Mutating a minibinder against an Artemisia annua DnaJ domain

The surface this binder covered combined the target's N-terminal stretch, a partly acidic helical patch, and a C-terminal helix and tail rich in hydrophobic side chains. The target was a DnaJ domain-containing protein from Artemisia annua, possibly just one domain of it.

Target sequence: MSGFIDHYSFLGLPSSEKGFKVSKEELTKAYRSKALELHPDKSLDDPNAVEDFQQLQESYKILKNKQTREAFHKELMFVLRTFPTTGILYSYE

Starting binder, 84 residues: MSAAERALRRAAEIGRRRAERYYGVRDERSRIRVARGQLVRQLSRRTFIEVYLRPYPDGTATAYVLLAENGERRLLMSERVRVR

The predicted pose of the binder on its target:
């Protein structure tokens, strides 16, 4: 599936703008921890295990590379600034 | 139902499944509001799926799906979809 997600949140890191401060070392540590949790061998009964692991690998690849990480930051900021939470959307009670 | 509304609802359901799978978020009460190329699906008191469309001239749009929990928003996915 093409498209973007919050790659920091998927790795269990601080989401959105807070993730911009995550160091390369923290990124690698988070990836390793999540990889142990999501490894297909540990989720033999989960039909989504391969997809989840592939998504993990893709998120790490994007955040590890300076150019793709910066491109993701620009897209994430565009989304958050373009679609701010409005009162009309949260008028549900 | 218009093509844009169908796209919003489809994207919202995909986002709900991701929210459940990756974040353990349960759908305790589904209330949906659709307006002006946007959809909000309330999953619980402080938890919402938000979908926004960014249209393009060729009849497609990018659907951005966010999970809002206690005021914190996460991008669950984006996807190019047909809206006309």
């Amino acid at each position: 599936m093409s498209g973007f997600i919050d790659h920091y949140s998927f790795l269990g890191l601080p989401s959105s703008e807070k993730g911009f401060k995550v160091s390369k070392e923290e990124l690698t540590k988070a990836y390793r921890s999540k990889a142990l949790e999501l490894h297909p061998d540990k989720s033999l009964d989960d039909p989504n295990a391969v997809e989840d692991f592939q998504q993990l690998q893709e998120s790490y690849k994007i955040l590890k590379n300076k150019q793709t990480r910066e491109a993701f930051h620009k897209e994430l900021m565009f989304v958050l600034r373009t679609f701010p939470t409005t009162g009309i959307l949260y008028s549900y009670e | 139902m218009s093509a844009a509304e169908r796209a919003l609802r489809r994207a919202a359901e995909i986002g709900r499944r991701r929210a459940e799978r990756y974040y353990g978020v349960r759908d305790e009460r589904s209330r949906i509001r659709v307006a002006r190329g946007q959809l909000v699906r309330q999953l619980s008191r402080r938890t919402f799926i938000e979908v926004y469309l960014r249209p393009y001239p060729d009849g497609t749009a990018t659907a951005y799906v966010l999970l809002a929990e206690n005021g914190e928003r996460r991008l669950l996915m984006s996807e190019r979809v047909r809206v006309r």

The binder's helix met the target around F10 and D52, while its strands covered the rest. Every structure and binding change here came from a computational prediction, not an experiment. Each trial was compared with the parent sequence, the best design up to that point. Mutations always refer to the binder.

Trial 1. We begin with Y22W, R46G and R54Y. Helix residue Y22 had rested on the target's F10 and hydrogen-bonded to D52, strand residue R54 had leaned on the target's F78, and loop residue R46 had no lasting contact. The prediction was much tighter binding, and this became the parent sequence. W22 kept the hydrogen bond and touched the target's I5, F10 and Q55, while Y54 spanned its F78, T82 and F83. The aromatic rings probably covered these largely nonpolar patches more fully, though no single mutation could be credited.

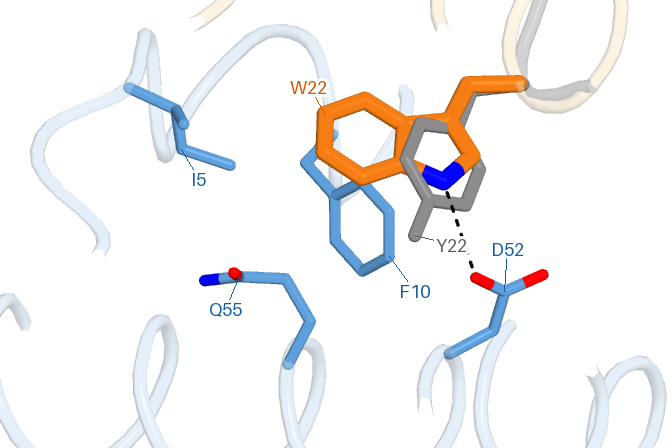
Y22W beside target I5, F10, D52 and Q55, with the old side chain gray, the new one orange and target residues blue. These views use one predicted model apiece and draw its polar contacts as dashes; a bond that most other predictions lack is treated as absent in the text.

Trial 2. Next came R21Q, F48V and E50D. R21, on the helix, had formed a salt bridge with the target's D52. On the third strand, F48 had lain against the target's Y90, and E50 had no stable partner in this parent. The modelled variant bound far less tightly and could not be placed reliably. Losing a charge pair and an aromatic contact together was a plausible cause.

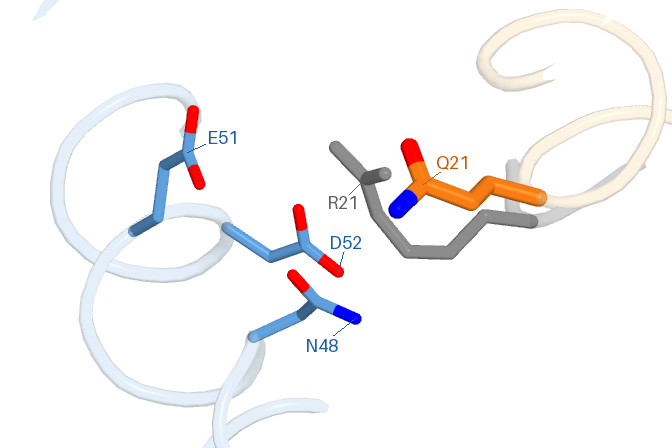
R21Q near target N48, E51 and D52, overlaid on the parent's pose.

Trial 3. E50G removed that unpartnered glutamate side chain. According to the prediction, the variant bound worse than the parent sequence. G50 only grazed the target's I88, the binder shifted, and its R73 lost a hydrogen bond to the target's T85. Glycine's flexibility may have loosened the strand.

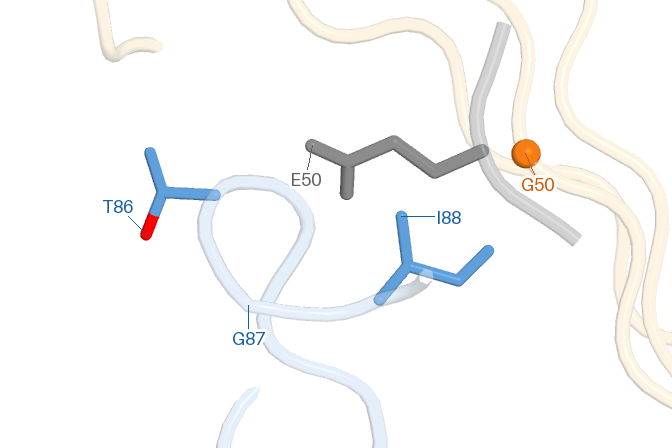
E50G with target T86, G87 and I88.

Trial 4. E13R reversed a charge on the helix, at a position with no regular target contact. Predicted binding was about the same, and the parent was kept. The arginine found no partner either, which probably explained the indifference.

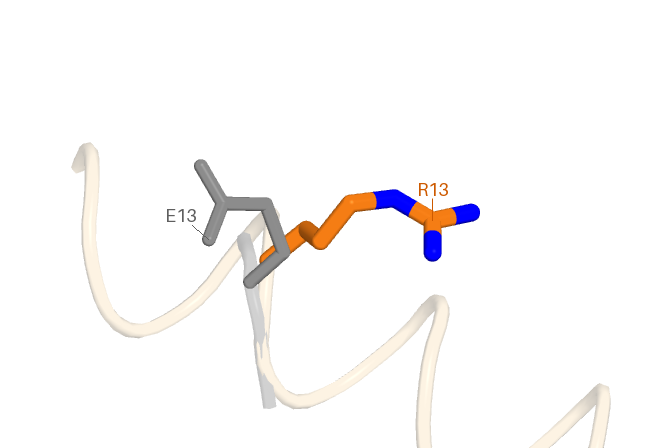
E13R, with no target residue near enough to draw.

Trial 5. Y54F, R73L and S78V came together. Y54 had covered the target's F78, T82 and F83. On the last strand, R73 had hydrogen-bonded to the target's T85 and F83 backbone, and S78 had paired backbones with its F4. This variant was expected to bind far less tightly, and its placement was uncertain. All three mutations removed polar groups, and leucine could not supply arginine's hydrogen bonds, but their effects were not separable.

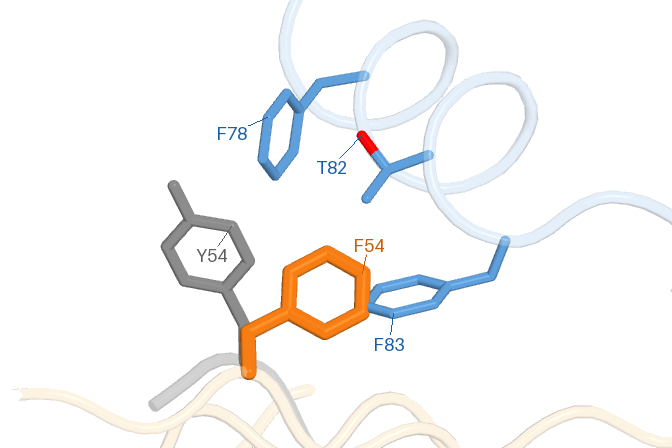
Y54F by target F78, T82 and F83, superimposed on the parent's pose.

Trial 6. W22Q, V40S and Y52A changed the residues lying against the target's F10 patch, Y90 and F83, respectively. The prediction put binding far below the parent's, with no dependable arrangement of the complex. Stripping nonpolar surface from three sites at once probably left too little to hold it.

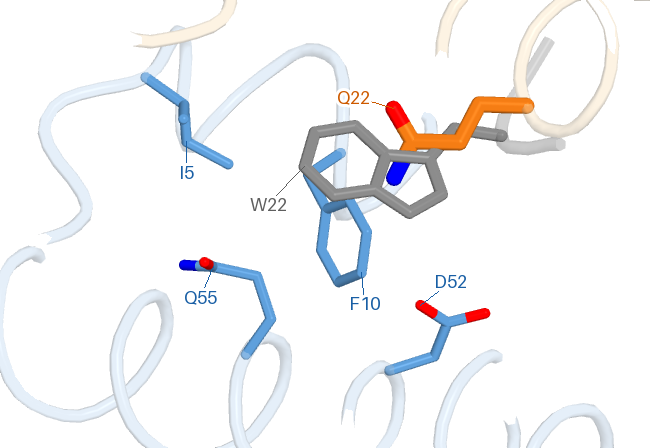
W22Q among target I5, F10, D52 and Q55, placed on the parent's pose.

Trial 7. L76A shortened a residue on the binder's last strand that only brushed the target's I5. The computed result was much weaker binding. Alanine still brushed I5, so the contacts did not explain the loss. The leucine may have supported the binder's own structure.

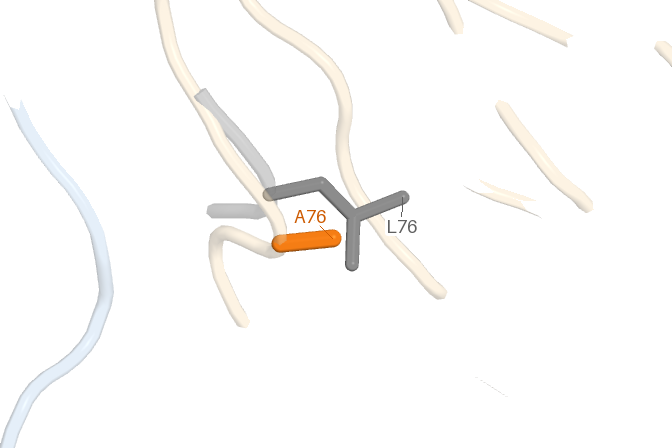
L76A, with no target residue within drawing range.

Trial 8. W22H put a smaller ring where tryptophan had touched the target's I5, F10 and Q55 and hydrogen-bonded to D52. On its own, this mutation was predicted to weaken binding greatly. Histidine retained only F10, and the neighbouring binder residue Y23 stopped packing against that ring. The site seemed to need a side chain large enough to cover the patch while reaching the aspartate.

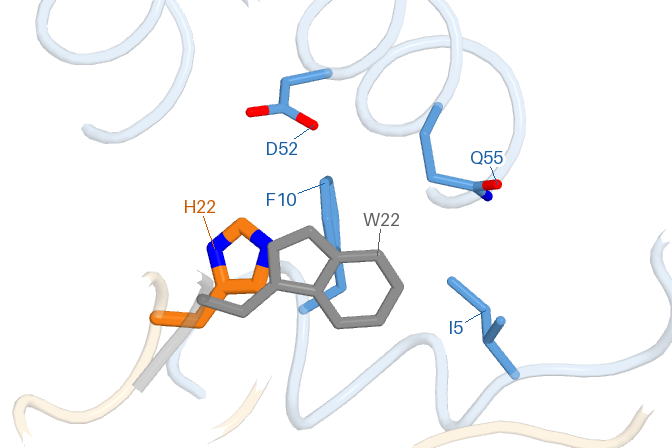
W22H with target I5, F10, D52 and Q55.

Trial 9. R73M replaced the arginine that hydrogen-bonded to the target's T85 and F83 backbone. According to the prediction, the variant bound worse. The binder moved, and methionine made only glancing contact with the target's D6 and L80. A long side chain without hydrogen-bond donors apparently could not hold this loop in the same way.

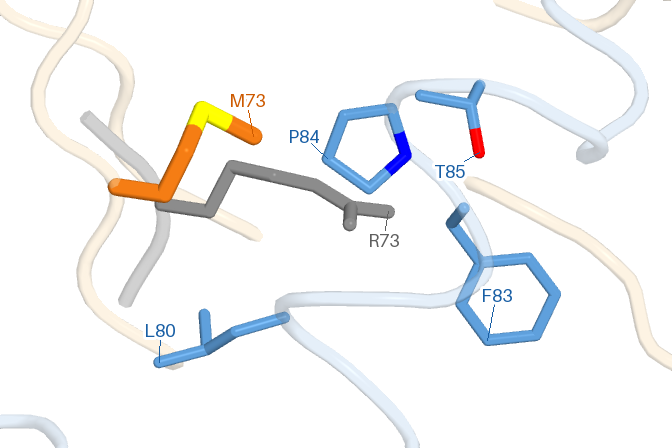
R73M near target L80, F83, P84 and T85.

Trial 10. L76Y enlarged the binder leucine at the fringe of the target's I5. The modelled effect was a steep fall in binding. Tyrosine merely skimmed the target's F4, I5 and D6, and the adjacent binder residue L75 lost its packing against I5. With both a smaller and a larger residue faring badly, leucine's particular shape may have helped position this strand.

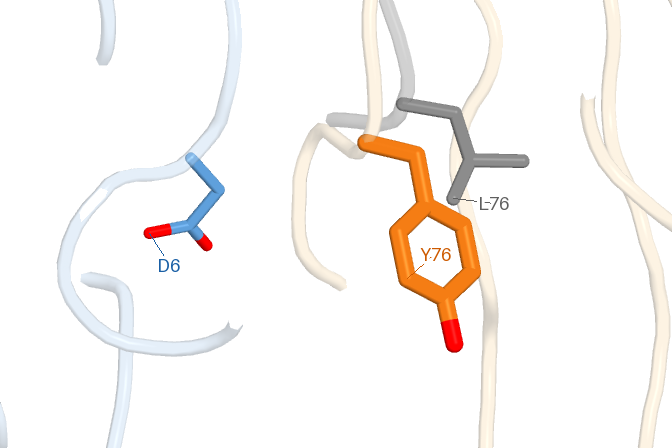
L76Y beside target D6.

Trial 11. F48L, Y54A and L75I were combined. F48 had touched the target's Y90, and Y54 its F78, T82 and F83. L75 had nestled among the target's F4, I5 and L76, with a backbone hydrogen bond to D6. The variant was expected to bind less tightly than the parent. I75 kept those contacts and added the target's V79, but L48 lost Y90 and A54 scarcely reached F83. The two missing rings were the likelier cause.

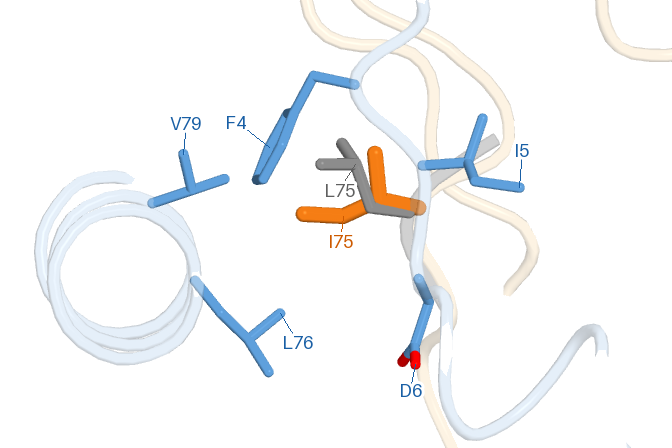
L75I among target F4, I5, D6, L76 and V79.

Trial 12. R21N, E72D and L76G altered the salt bridge to the target's D52, a hydrogen bond to its S15, and the light touch on its I5. The prediction was far worse binding. Neither N21 nor D72 held a contact, probably being too short, while G76 still grazed I5. Given the earlier results at binder position 76, the glycine alone might have accounted for the drop.

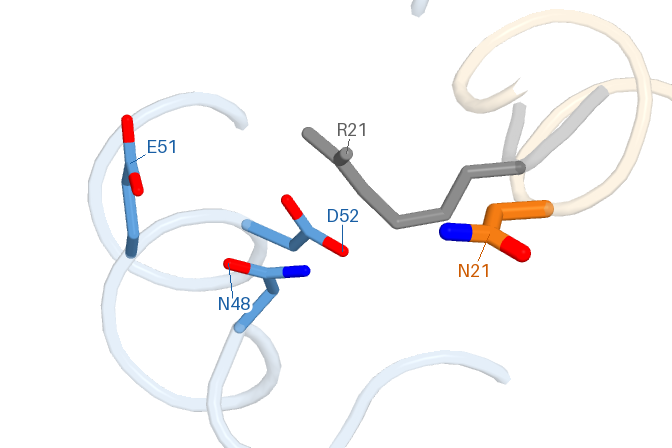
R21N with target N48, E51 and D52.

Trial 13. R21H, E50H and Y52E changed the arginine paired with the target's D52, the unpartnered glutamate, and the tyrosine on the target's F83. Computed binding fell sharply. In a shifted complex, H21 hydrogen-bonded to D52, H50 touched the target's I88, and E52 still met F83. Contacts persisted, but trading a salt bridge for a hydrogen bond and setting a charge against phenylalanine probably made them poorer.

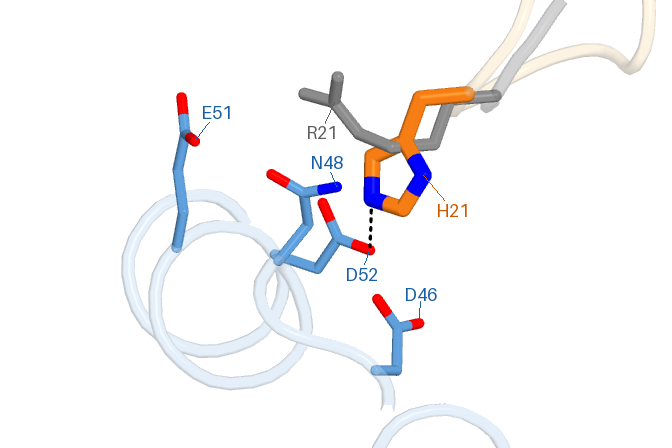
R21H near target D46, N48, E51 and D52.

Trial 14. L75E introduced a carboxylate where leucine had sat among the target's F4, I5 and L76. This single mutation was predicted to weaken binding severely, and no trustworthy complex emerged. Burying a charge in that hydrophobic spot, near the target's acidic D6 and E75, was probably costly.

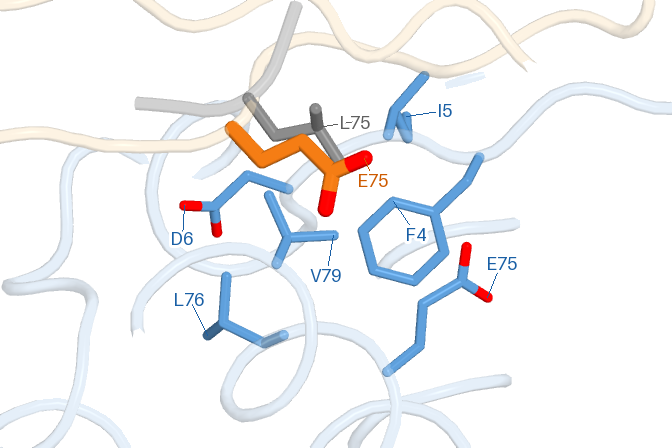
Binder L75E with target F4, I5, D6, E75, L76 and V79.

Trial 15. E50A, Y52M and L75A changed the unpartnered glutamate, the tyrosine on the target's F83, and that same leucine. According to the prediction, binding was about unchanged, and the parent stayed. M52 still met F83, and A75 kept the target's F4 and I5 and the backbone bond to D6. The binder shifted, losing R73's hydrogen bonds and F48's contact but gaining packing on the target's F4, L80 and Y92. Those gains may have offset the losses.

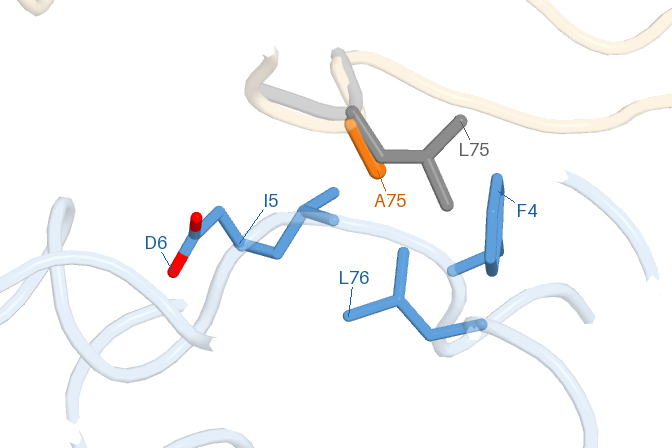
L75A among target F4, I5, D6 and L76.

Trial 16. R21E, E50G and Y52R again changed the partner of the target's D52, the free glutamate, and the ring on the target's F83. The modelled variant bound far worse and had no well-defined position. E21 would likely have repelled D52, R52 brought charge to a nonpolar patch, and E50G had already been unfavorable alone.

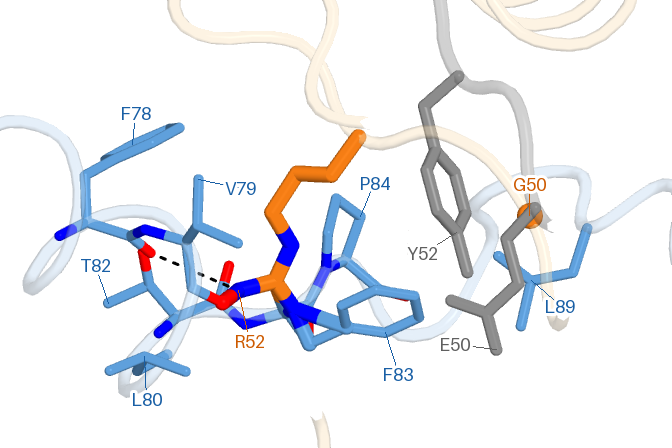
Y52R and E50G with target F78, V79, L80, T82, F83, P84 and L89.

Trial 17. R33V replaced an arginine on the first strand that made only marginal contact with the target's Y90. This variant was expected to bind more tightly, and it became the parent sequence. Valine just brushed the target's L89, and the binder's R21 added packing against the target's D52. These small changes did not clearly explain the gain, though valine's preference for strands may have steadied the sheet.

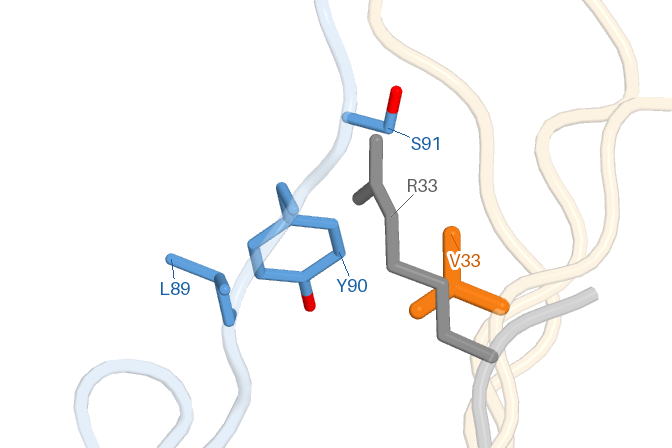
R33V near target L89, Y90 and S91.

That variant was the best overall. It carried Y22W, R33V, R46G and R54Y, and was predicted to bind far better than the starting design, with a confidently modelled interface.

Final binder: MSAAERALRRAAEIGRRRAERWYGVRDERSRIVVARGQLVRQLSRGTFIEVYLYPYPDGTATAYVLLAENGERRLLMSERVRVR

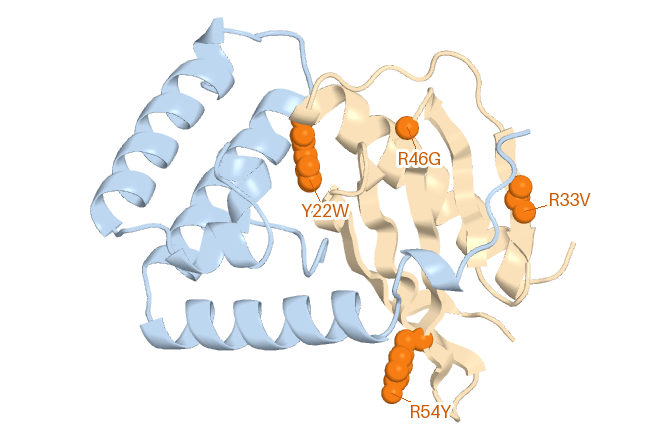
The final complex, with the target pale blue, the binder pale orange and side chains that differ from the start as orange spheres.

So what did this target want? On the binder's helix, the predictions favored tryptophan at 22, covering the target's I5 and F10 and donating a hydrogen bond to D52. They also favored arginine at 21 against that aspartate, although it was only ever changed in combination. Across the sheet, the best design set aromatic residues at 52, 54 and 64 against the target's F83 patch, and F48 against its Y90. Methionine at 52 was tolerated in one combination.

Along the last strand, the predictions favored backbone pairing with the target's F4 and D6, a nonpolar residue at 75, leucine at 76, and arginine over methionine at 73. They argued against charge on the hydrophobic patches, smaller rings at 22 and glycine at 50. They also warned against treating a residue as free to change just because it hardly touched the target.